A minibinder against a winged helix-turn-helix regulator from Granulicella

The starting design was a helical minibinder of 68 residues, modelled against a winged helix-turn-helix transcriptional regulator from Granulicella.

Target sequence: MAKSKKNRIDWAEANAACEALTEQQDSLTRDIVTRLAEKWTLWALAELAEAEGPLRFSRLMERVEGVSQKSLTKVLRQLERDGLVTRTVFAEVPPRVEYAITDLALEMLELVHPLWRWTTINIAKFEAAHAGYDRGHGR

Starting binder sequence: PSRIERLQEKYGKEFLRLKRKYKDDPEKFREEYTKAMERLGRELEALGEPAAYEAYIETAKKYEFLLD

In silico complex, binder last:
Amino acid sequence: MAKSKKNRIDWAEANAACEALTEQQDSLTRDIVTRLAEKWTLWALAELAEAEGPLRFSRLMERVEGVSQKSLTKVLRQLERDGLVTRTVFAEVPPRVEYAITDLALEMLELVHPLWRWTTINIAKFEAAHAGYDRGHGR
Amino acid sequence: PSRIERLQEKYGKEFLRLKRKYKDDPEKFREEYTKAMERLGRELEALGEPAAYEAYIETAKKYEFLLD
Repeated sequence: MAKSKKNRIDWAEANAACEALTEQQDSLTRDIVTRLAEKWTLWALAELAEAEGPLRFSRLMERVEGVSQKSLTKVLRQLERDGLVTRTVFAEVPPRVEYAITDLALEMLELVHPLWRWTTINIAKFEAAHAGYDRGHGR
Repeated sequence: PSRIERLQEKYGKEFLRLKRKYKDDPEKFREEYTKAMERLGRELEALGEPAAYEAYIETAKKYEFLLD
């Protein structure tokens, strides 16, 4: 981006894009973005992206350290419903279930990762802001 | 609990019992576990309920760790 004189966001264009959405589409957009901020969701996606192929449920649980089976099952169901993960069931006995990341989810991670990185690079600024606010409010 | 949940609980106990019984014989454990899973599958199917297949799959996921 141009450094000092360019507006980085075209607010008229951004507003028009939002106005083109139905109420249901707008709600879904917010839901998808909000879910990616949840504790286990982004971590599970990142582990699937890092793997060199599909992962069995138990292997994914090991990689997402500390997650319960209930929490991971809930996350994976939602990710499958969103088209961000595929679930493949092989009809063996016992059945083998594998999870894999989709291309759509890889695209999404490319957009989310810079935001996460920007936050970590700027962490001291957030800490300073907290300290300044807390002093002003008797903390 | 639902009929599905009762079957899942019954067989969950059986899988853990088999693991204890065949603690020192992993090959025998796998054989008996597979037979127990087949029985669970047949009993779930016999209920004729729409959730039976997913319950079978979820049970397999839950106890997958026994098959190290």

The binder's second helix laid Tyr33, Thr34, Met37 and Glu38 against a target loop at Val93 and Pro94. Its third helix continued along the target, with Tyr56, Ile57 and Ala60 around Pro95, Glu54 and Glu58 facing arginines, Lys61 against Phe57 and Val97, Lys62 beside Gln69, and Glu64 at Arg56 and Ser58. All structures and effects described here came from computation, and none was measured. Each mutant was built on, and compared with, the best design so far, called the baseline.

The first mutant, Y33V+E54L, was computed to be strongly unfavorable. No reliable binding arrangement emerged. In the baseline, binder Tyr33 had rested on target Pro94, and binder Glu54 had formed a salt bridge with target Arg87. Valine has less reach than tyrosine and leucine has no charge, so either loss could have been responsible.

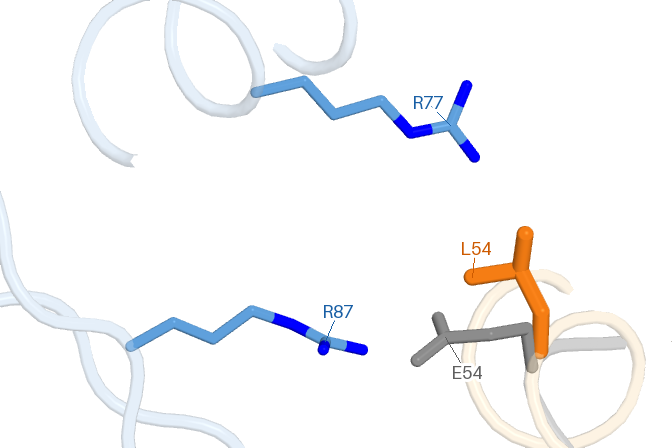
E54L near target Arg77 and Arg87, with the mutant overlaid on the earlier design's pose, the old side chain in gray, the new in orange and target residues in blue. Throughout, dashed lines are the polar contacts of just the one model drawn; some don't hold up in repeat predictions, and the text doesn't count them.

For I57V+E58M, the computed effect was strongly unfavorable, and the binder's placement became uncertain. Binder Ile57 had fitted against target Val89 and Pro95, while binder Glu58 had paired with target Arg77 and Arg87. Trimming a methyl group from the one and neutralizing the other plausibly weakened both hydrophobic and electrostatic complementarity.

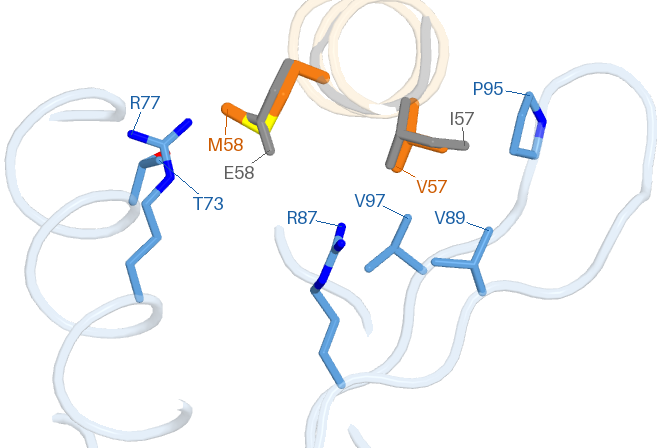
I57V+E58M with target Arg77, Arg87, Val89 and Pro95.

E45D+K61I was computed to be favorable and became the baseline. Binder position 45 had no persistent contact with the target before or after. Binder Lys61 had donated a hydrogen bond to target Tyr99, but its positive charge lay close to target Arg87. Isoleucine gave up that bond and kept the contacts with target Phe57 and Val97. Relief of charge repulsion at a largely hydrophobic site was the likely benefit, although the mutations were not tested separately.

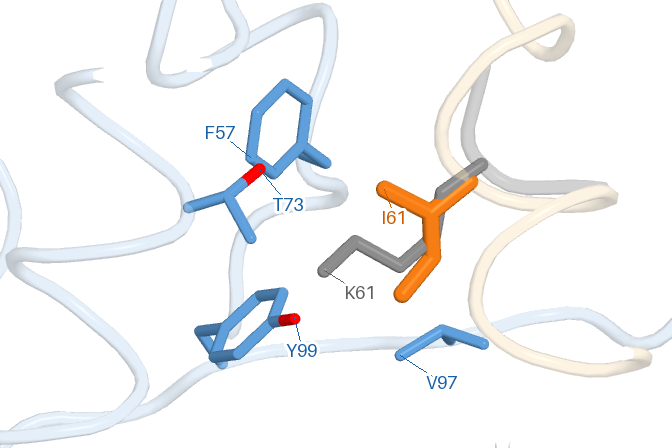
K61I with target Phe57, Val97 and Tyr99.

The computed effect of T34L+M37T was unfavorable. Binder Leu34 still touched target Val93, and binder Thr37 met Val93 as well as Pro94, the methionine's former partner. The contacts alone did not explain the decline, though a short, polar, beta-branched threonine may have covered the loop less well and suited the helix less.

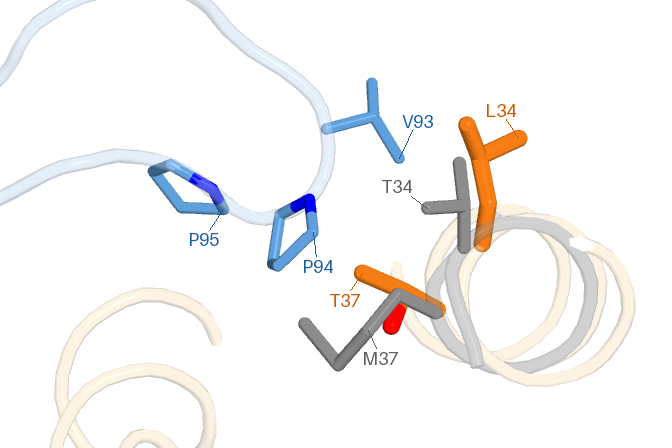
T34L+M37T beside target Val93, Pro94 and Pro95.

E54N+A60I proved strongly unfavorable in the computation, which yielded no dependable complex. Asparagine could not supply the charge that binder Glu54 had offered target Arg87. Binder Ala60 had sat directly against target Pro95, and an alanine in such close contact may leave little room for a branched replacement.

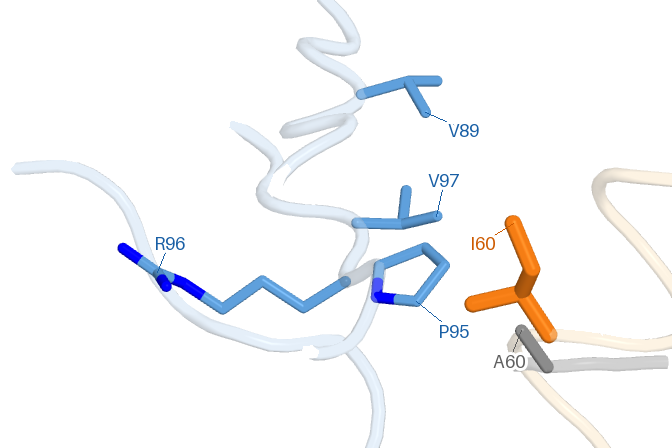
A60I among target Val89, Pro95, Arg96 and Val97.

Y33P+E64Q was computed to be highly unfavorable. Binder Glu64 had combined a salt bridge to target Arg56 with hydrogen bonds to the Ser58 side chain and the backbone of Phe57 and Ser58. Glutamine only grazed Arg56 and Phe57, and a baseline salt bridge between binder Asp68 and target Arg59 disappeared too. Binder Pro33 lost the tyrosine's contact with target Pro94, which binder Thr34 now touched. Proline lacks a backbone NH, so it may also have disturbed the second helix.

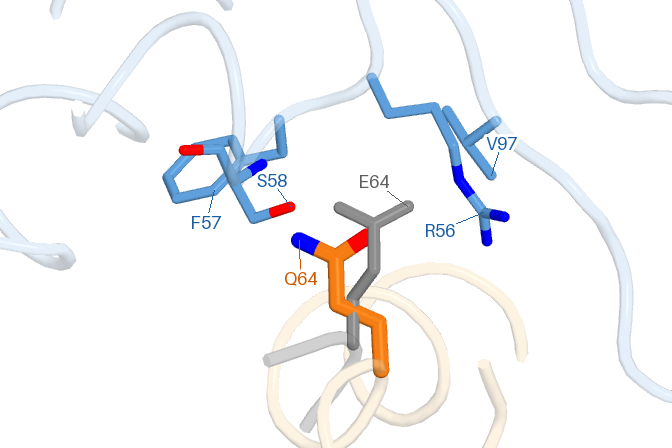
E64Q with target Arg56, Phe57, Ser58 and Val97.

With I57M+K62Q, the computed result was strongly unfavorable, and no well-defined complex was found. Methionine retained hydrophobicity at binder position 57 but lacked the branched shape that had met target Val89 and Pro95. Glutamine replaced the binder lysine that had leaned on target Gln69. A shape preference at position 57 would fit this and the earlier valine mutant, but both carried another mutation.

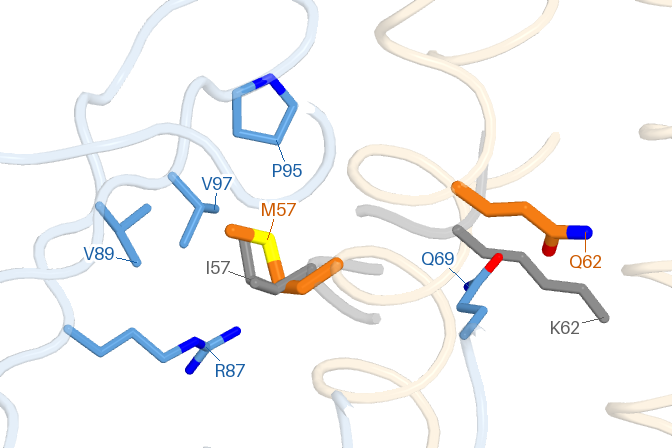
I57M+K62Q with target Gln69, Val89 and Pro95.

M37D+L67V was computed to be unfavorable. Binder Asp37 lay against target Val93 and Pro94, whose nonpolar side chains offered a carboxylate no compensation for lost water. Binder Val67 gave up the leucine's marginal contact with Pro94. As with threonine, a short polar residue seemed a poor match for position 37.

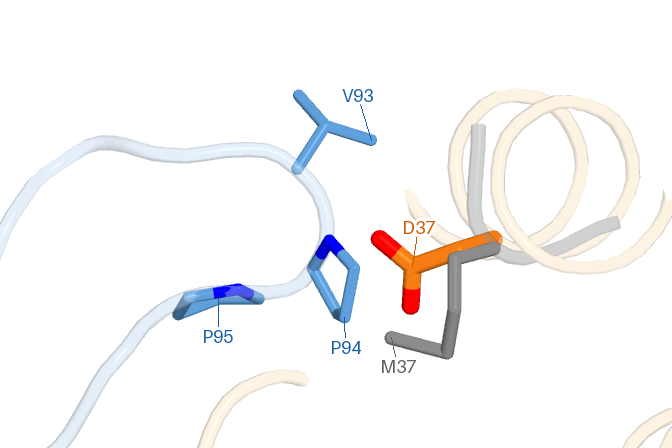
M37D against target Val93, Pro94 and Pro95.

I61A+L67Q was computed to be about neutral and was not retained. Binder Ala61 still touched target Phe57 and Val97, and binder Gln67 brushed Pro94. Elsewhere, binder Lys62 gained contact with target Phe57 and Thr73, and binder Thr34 with Pro94, while binder Glu64 lost part of its hold on Ser58. The tolerance of alanine suggested that shedding the charge at position 61 had mattered more than supplying isoleucine's bulk.

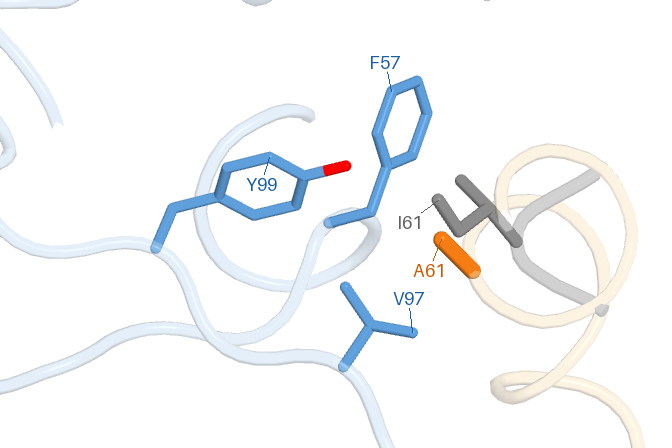
I61A with target Phe57, Val97 and Tyr99.

The effect of E64Y+L67A was computed to be strongly unfavorable, leaving the binder without a convincing position. Tyrosine could not reproduce the way binder Glu64 had engaged both target Arg56 and the nearby backbone. Since binder Leu67 had made only a glancing contact, the loss of that carboxylate was the more likely cause.

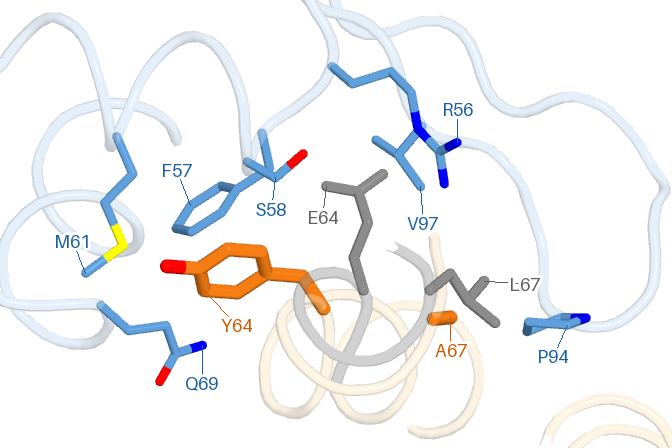
E64Y+L67A near target Arg56, Phe57, Ser58 and Pro94.

T34E+D68S made little computed difference, and the baseline stood. Binder Glu34 kept the contact with target Val93, probably through its methylene groups. Serine at the binder's last position abandoned the salt bridge to target Arg59. That pairing appeared dispensable, as ion pairs at a flexible chain end often are.

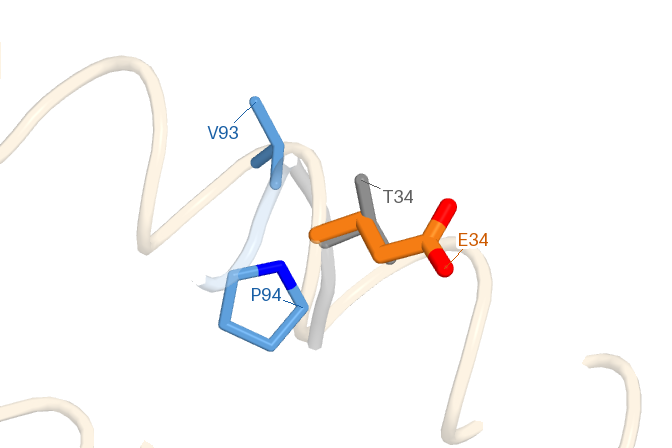
T34E beside target Val93 and Pro94.

E54D+K62Y was computed to be unfavorable. Binder Tyr62 maintained contact with target Gln69 and added a hydrogen bond to it through the binder's backbone. Binder Asp54 kept its negative charge but lost the salt bridge to target Arg87. Being shorter by a methylene group, it probably could not reach the arginine.

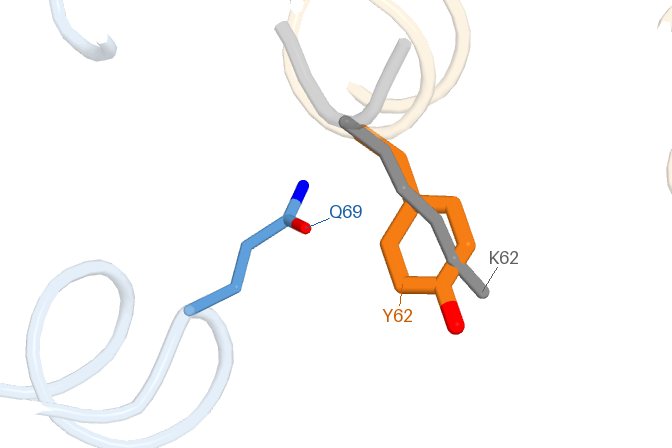
K62Y next to target Gln69.

For M37F+G48K, the computed effect was favorable, and both mutations were carried forward. Binder Phe37 extended the methionine's contact with target Pro94 to include Pro95. Aromatic faces associate well with proline rings, which offered a plausible explanation. Lys48, in a binder loop, had no lasting target contact, although an indirect contribution could not be excluded.

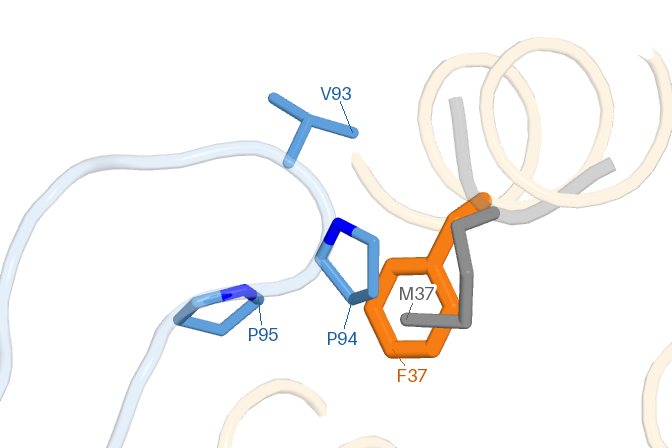
M37F with target Val93, Pro94 and Pro95.

R3K+L40F was computed to be essentially neutral and was set aside. Neither binder position held a contact with the target, before or after mutation. A hydrogen bond appeared between binder Thr34 and the backbone of target Val93, but brought no evident benefit.

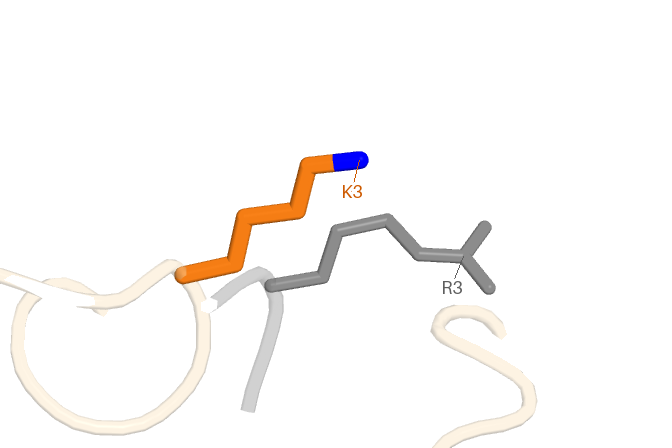
R3K, with no target residue near enough to be drawn.

G41H+L67E was computed to be favorable and gave a new baseline. Binder Glu67 exchanged the leucine's faint contact with target Pro94 for a salt bridge to Arg56, and binder Glu64 picked up a hydrogen bond to the backbone of target Phe57. Charge seemed to offer something here that glutamine had not. Binder His41 did not engage the target, but replacing a glycine might have steadied its helix, so the credit remained uncertain.

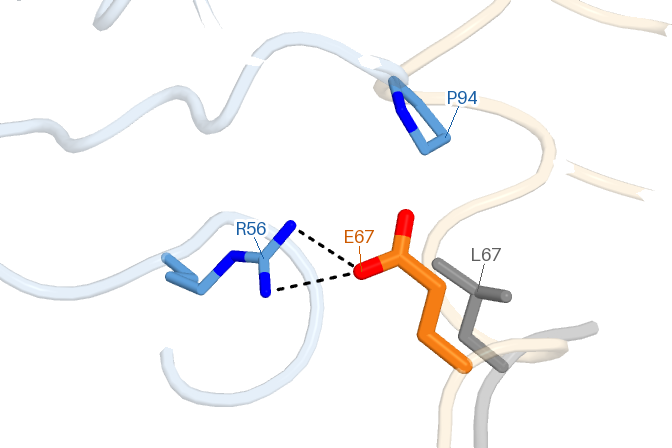
L67E with target Arg56 and Pro94.

In the computation, I57S+D68N was strongly unfavorable. Binder Ser57 hydrogen-bonded to target Arg87 in place of the isoleucine's contacts with Val89 and Pro95. Binder Glu54 lost its salt bridge to Arg87, binder Glu64 lost its bond to the Phe57 backbone, and binder Asn68 only skimmed target Arg59. The earlier tolerance of serine at position 68 pointed to position 57 as the main cause.

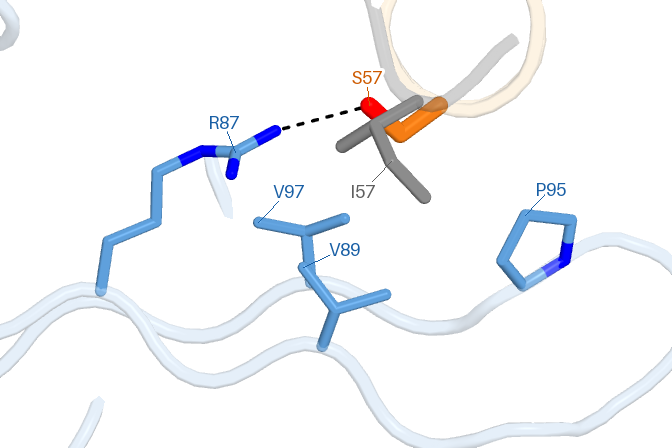
I57S with target Arg87, Val89, Pro95 and Val97.

A60Y+I61W was computed to be highly unfavorable, with no trustworthy arrangement of the partners. Binder Ala60 and Ile61 had fitted against target Pro95, Phe57 and Val97. Large aromatic side chains at these adjacent positions probably kept the third helix from seating on that surface.

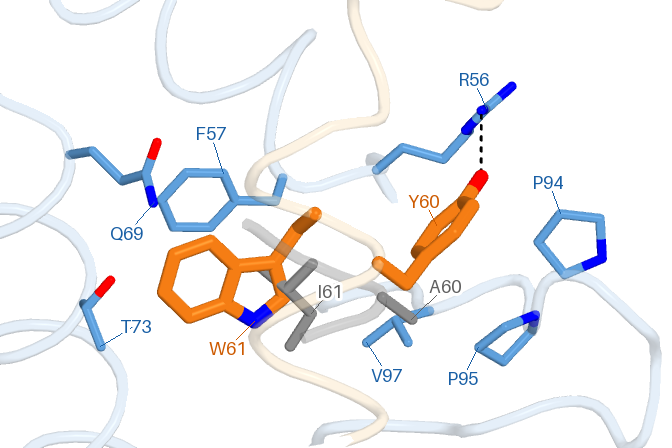
A60Y+I61W among target Phe57, Pro94, Pro95 and Val97.

F37M+E64Q gave a strongly unfavorable computed result. Binder Met37 touched target Val93 and Pro94 but no longer Pro95. Binder Gln64 this time preserved the hydrogen bonds to target Phe57 and Ser58, yet lost the salt bridge to Arg56. Hydrogen bonding alone thus seemed insufficient at position 64, although removal of the phenylalanine may have shared the blame.

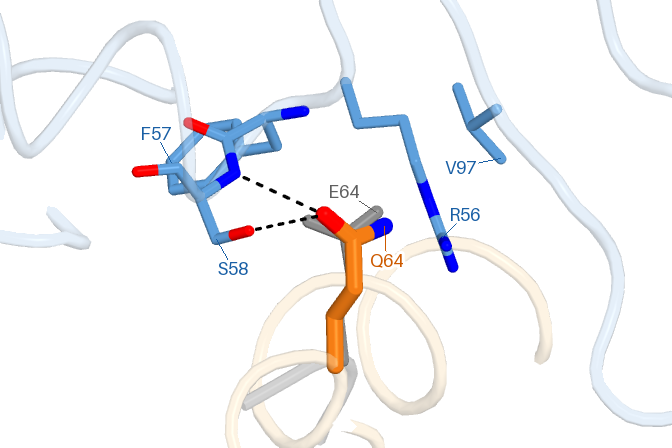
E64Q beside target Arg56, Phe57, Ser58 and Val97.

The best design overall carried M37F+G41H+E45D+G48K+K61I+L67E. It was computed to be far more favorable than the start, and its interface was predicted with confidence.

Final binder sequence: PSRIERLQEKYGKEFLRLKRKYKDDPEKFREEYTKAFERLHRELDALKEPAAYEAYIETAIKYEFLED

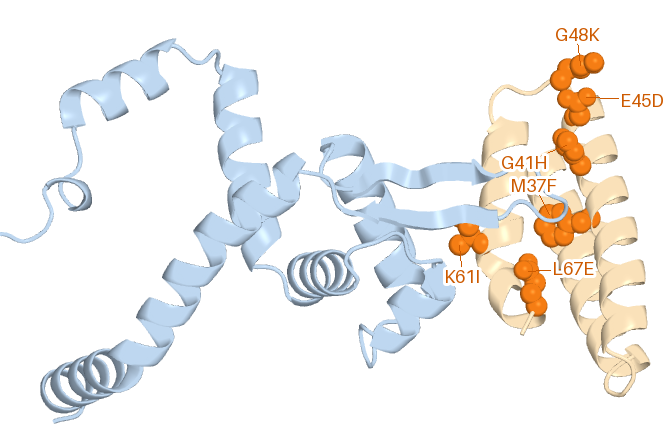
The final complex, with the target in pale blue, the binder in pale orange and side chains that differ from the start as orange spheres.

The predictions favored a closely fitted nonpolar center bordered by acidic residues, though paired mutations made each individual preference an inference. On the binder, the center comprised an aromatic residue at 37 over target Pro94 and Pro95, supported by Tyr33 and Tyr56, with isoleucine at 57 against Val89 and Pro95, alanine at 60, and a small or medium nonpolar residue at 61 against Phe57 and Val97. Around it, the favored designs placed glutamate at 54 for target Arg87, at 58 for Arg77, and at 64 and 67 for Arg56, with Glu64 also hydrogen-bonding to Ser58 and the adjacent backbone. Binder positions 34 and 68 appeared more permissive.

The changes to avoid, according to the predictions, were short polar residues at binder position 37, replacement of Tyr33 or Ile57, added bulk at 60, a positive charge or very large ring at 61, shortening of Glu54, and loss of the negative charge at 54, 58 or 64.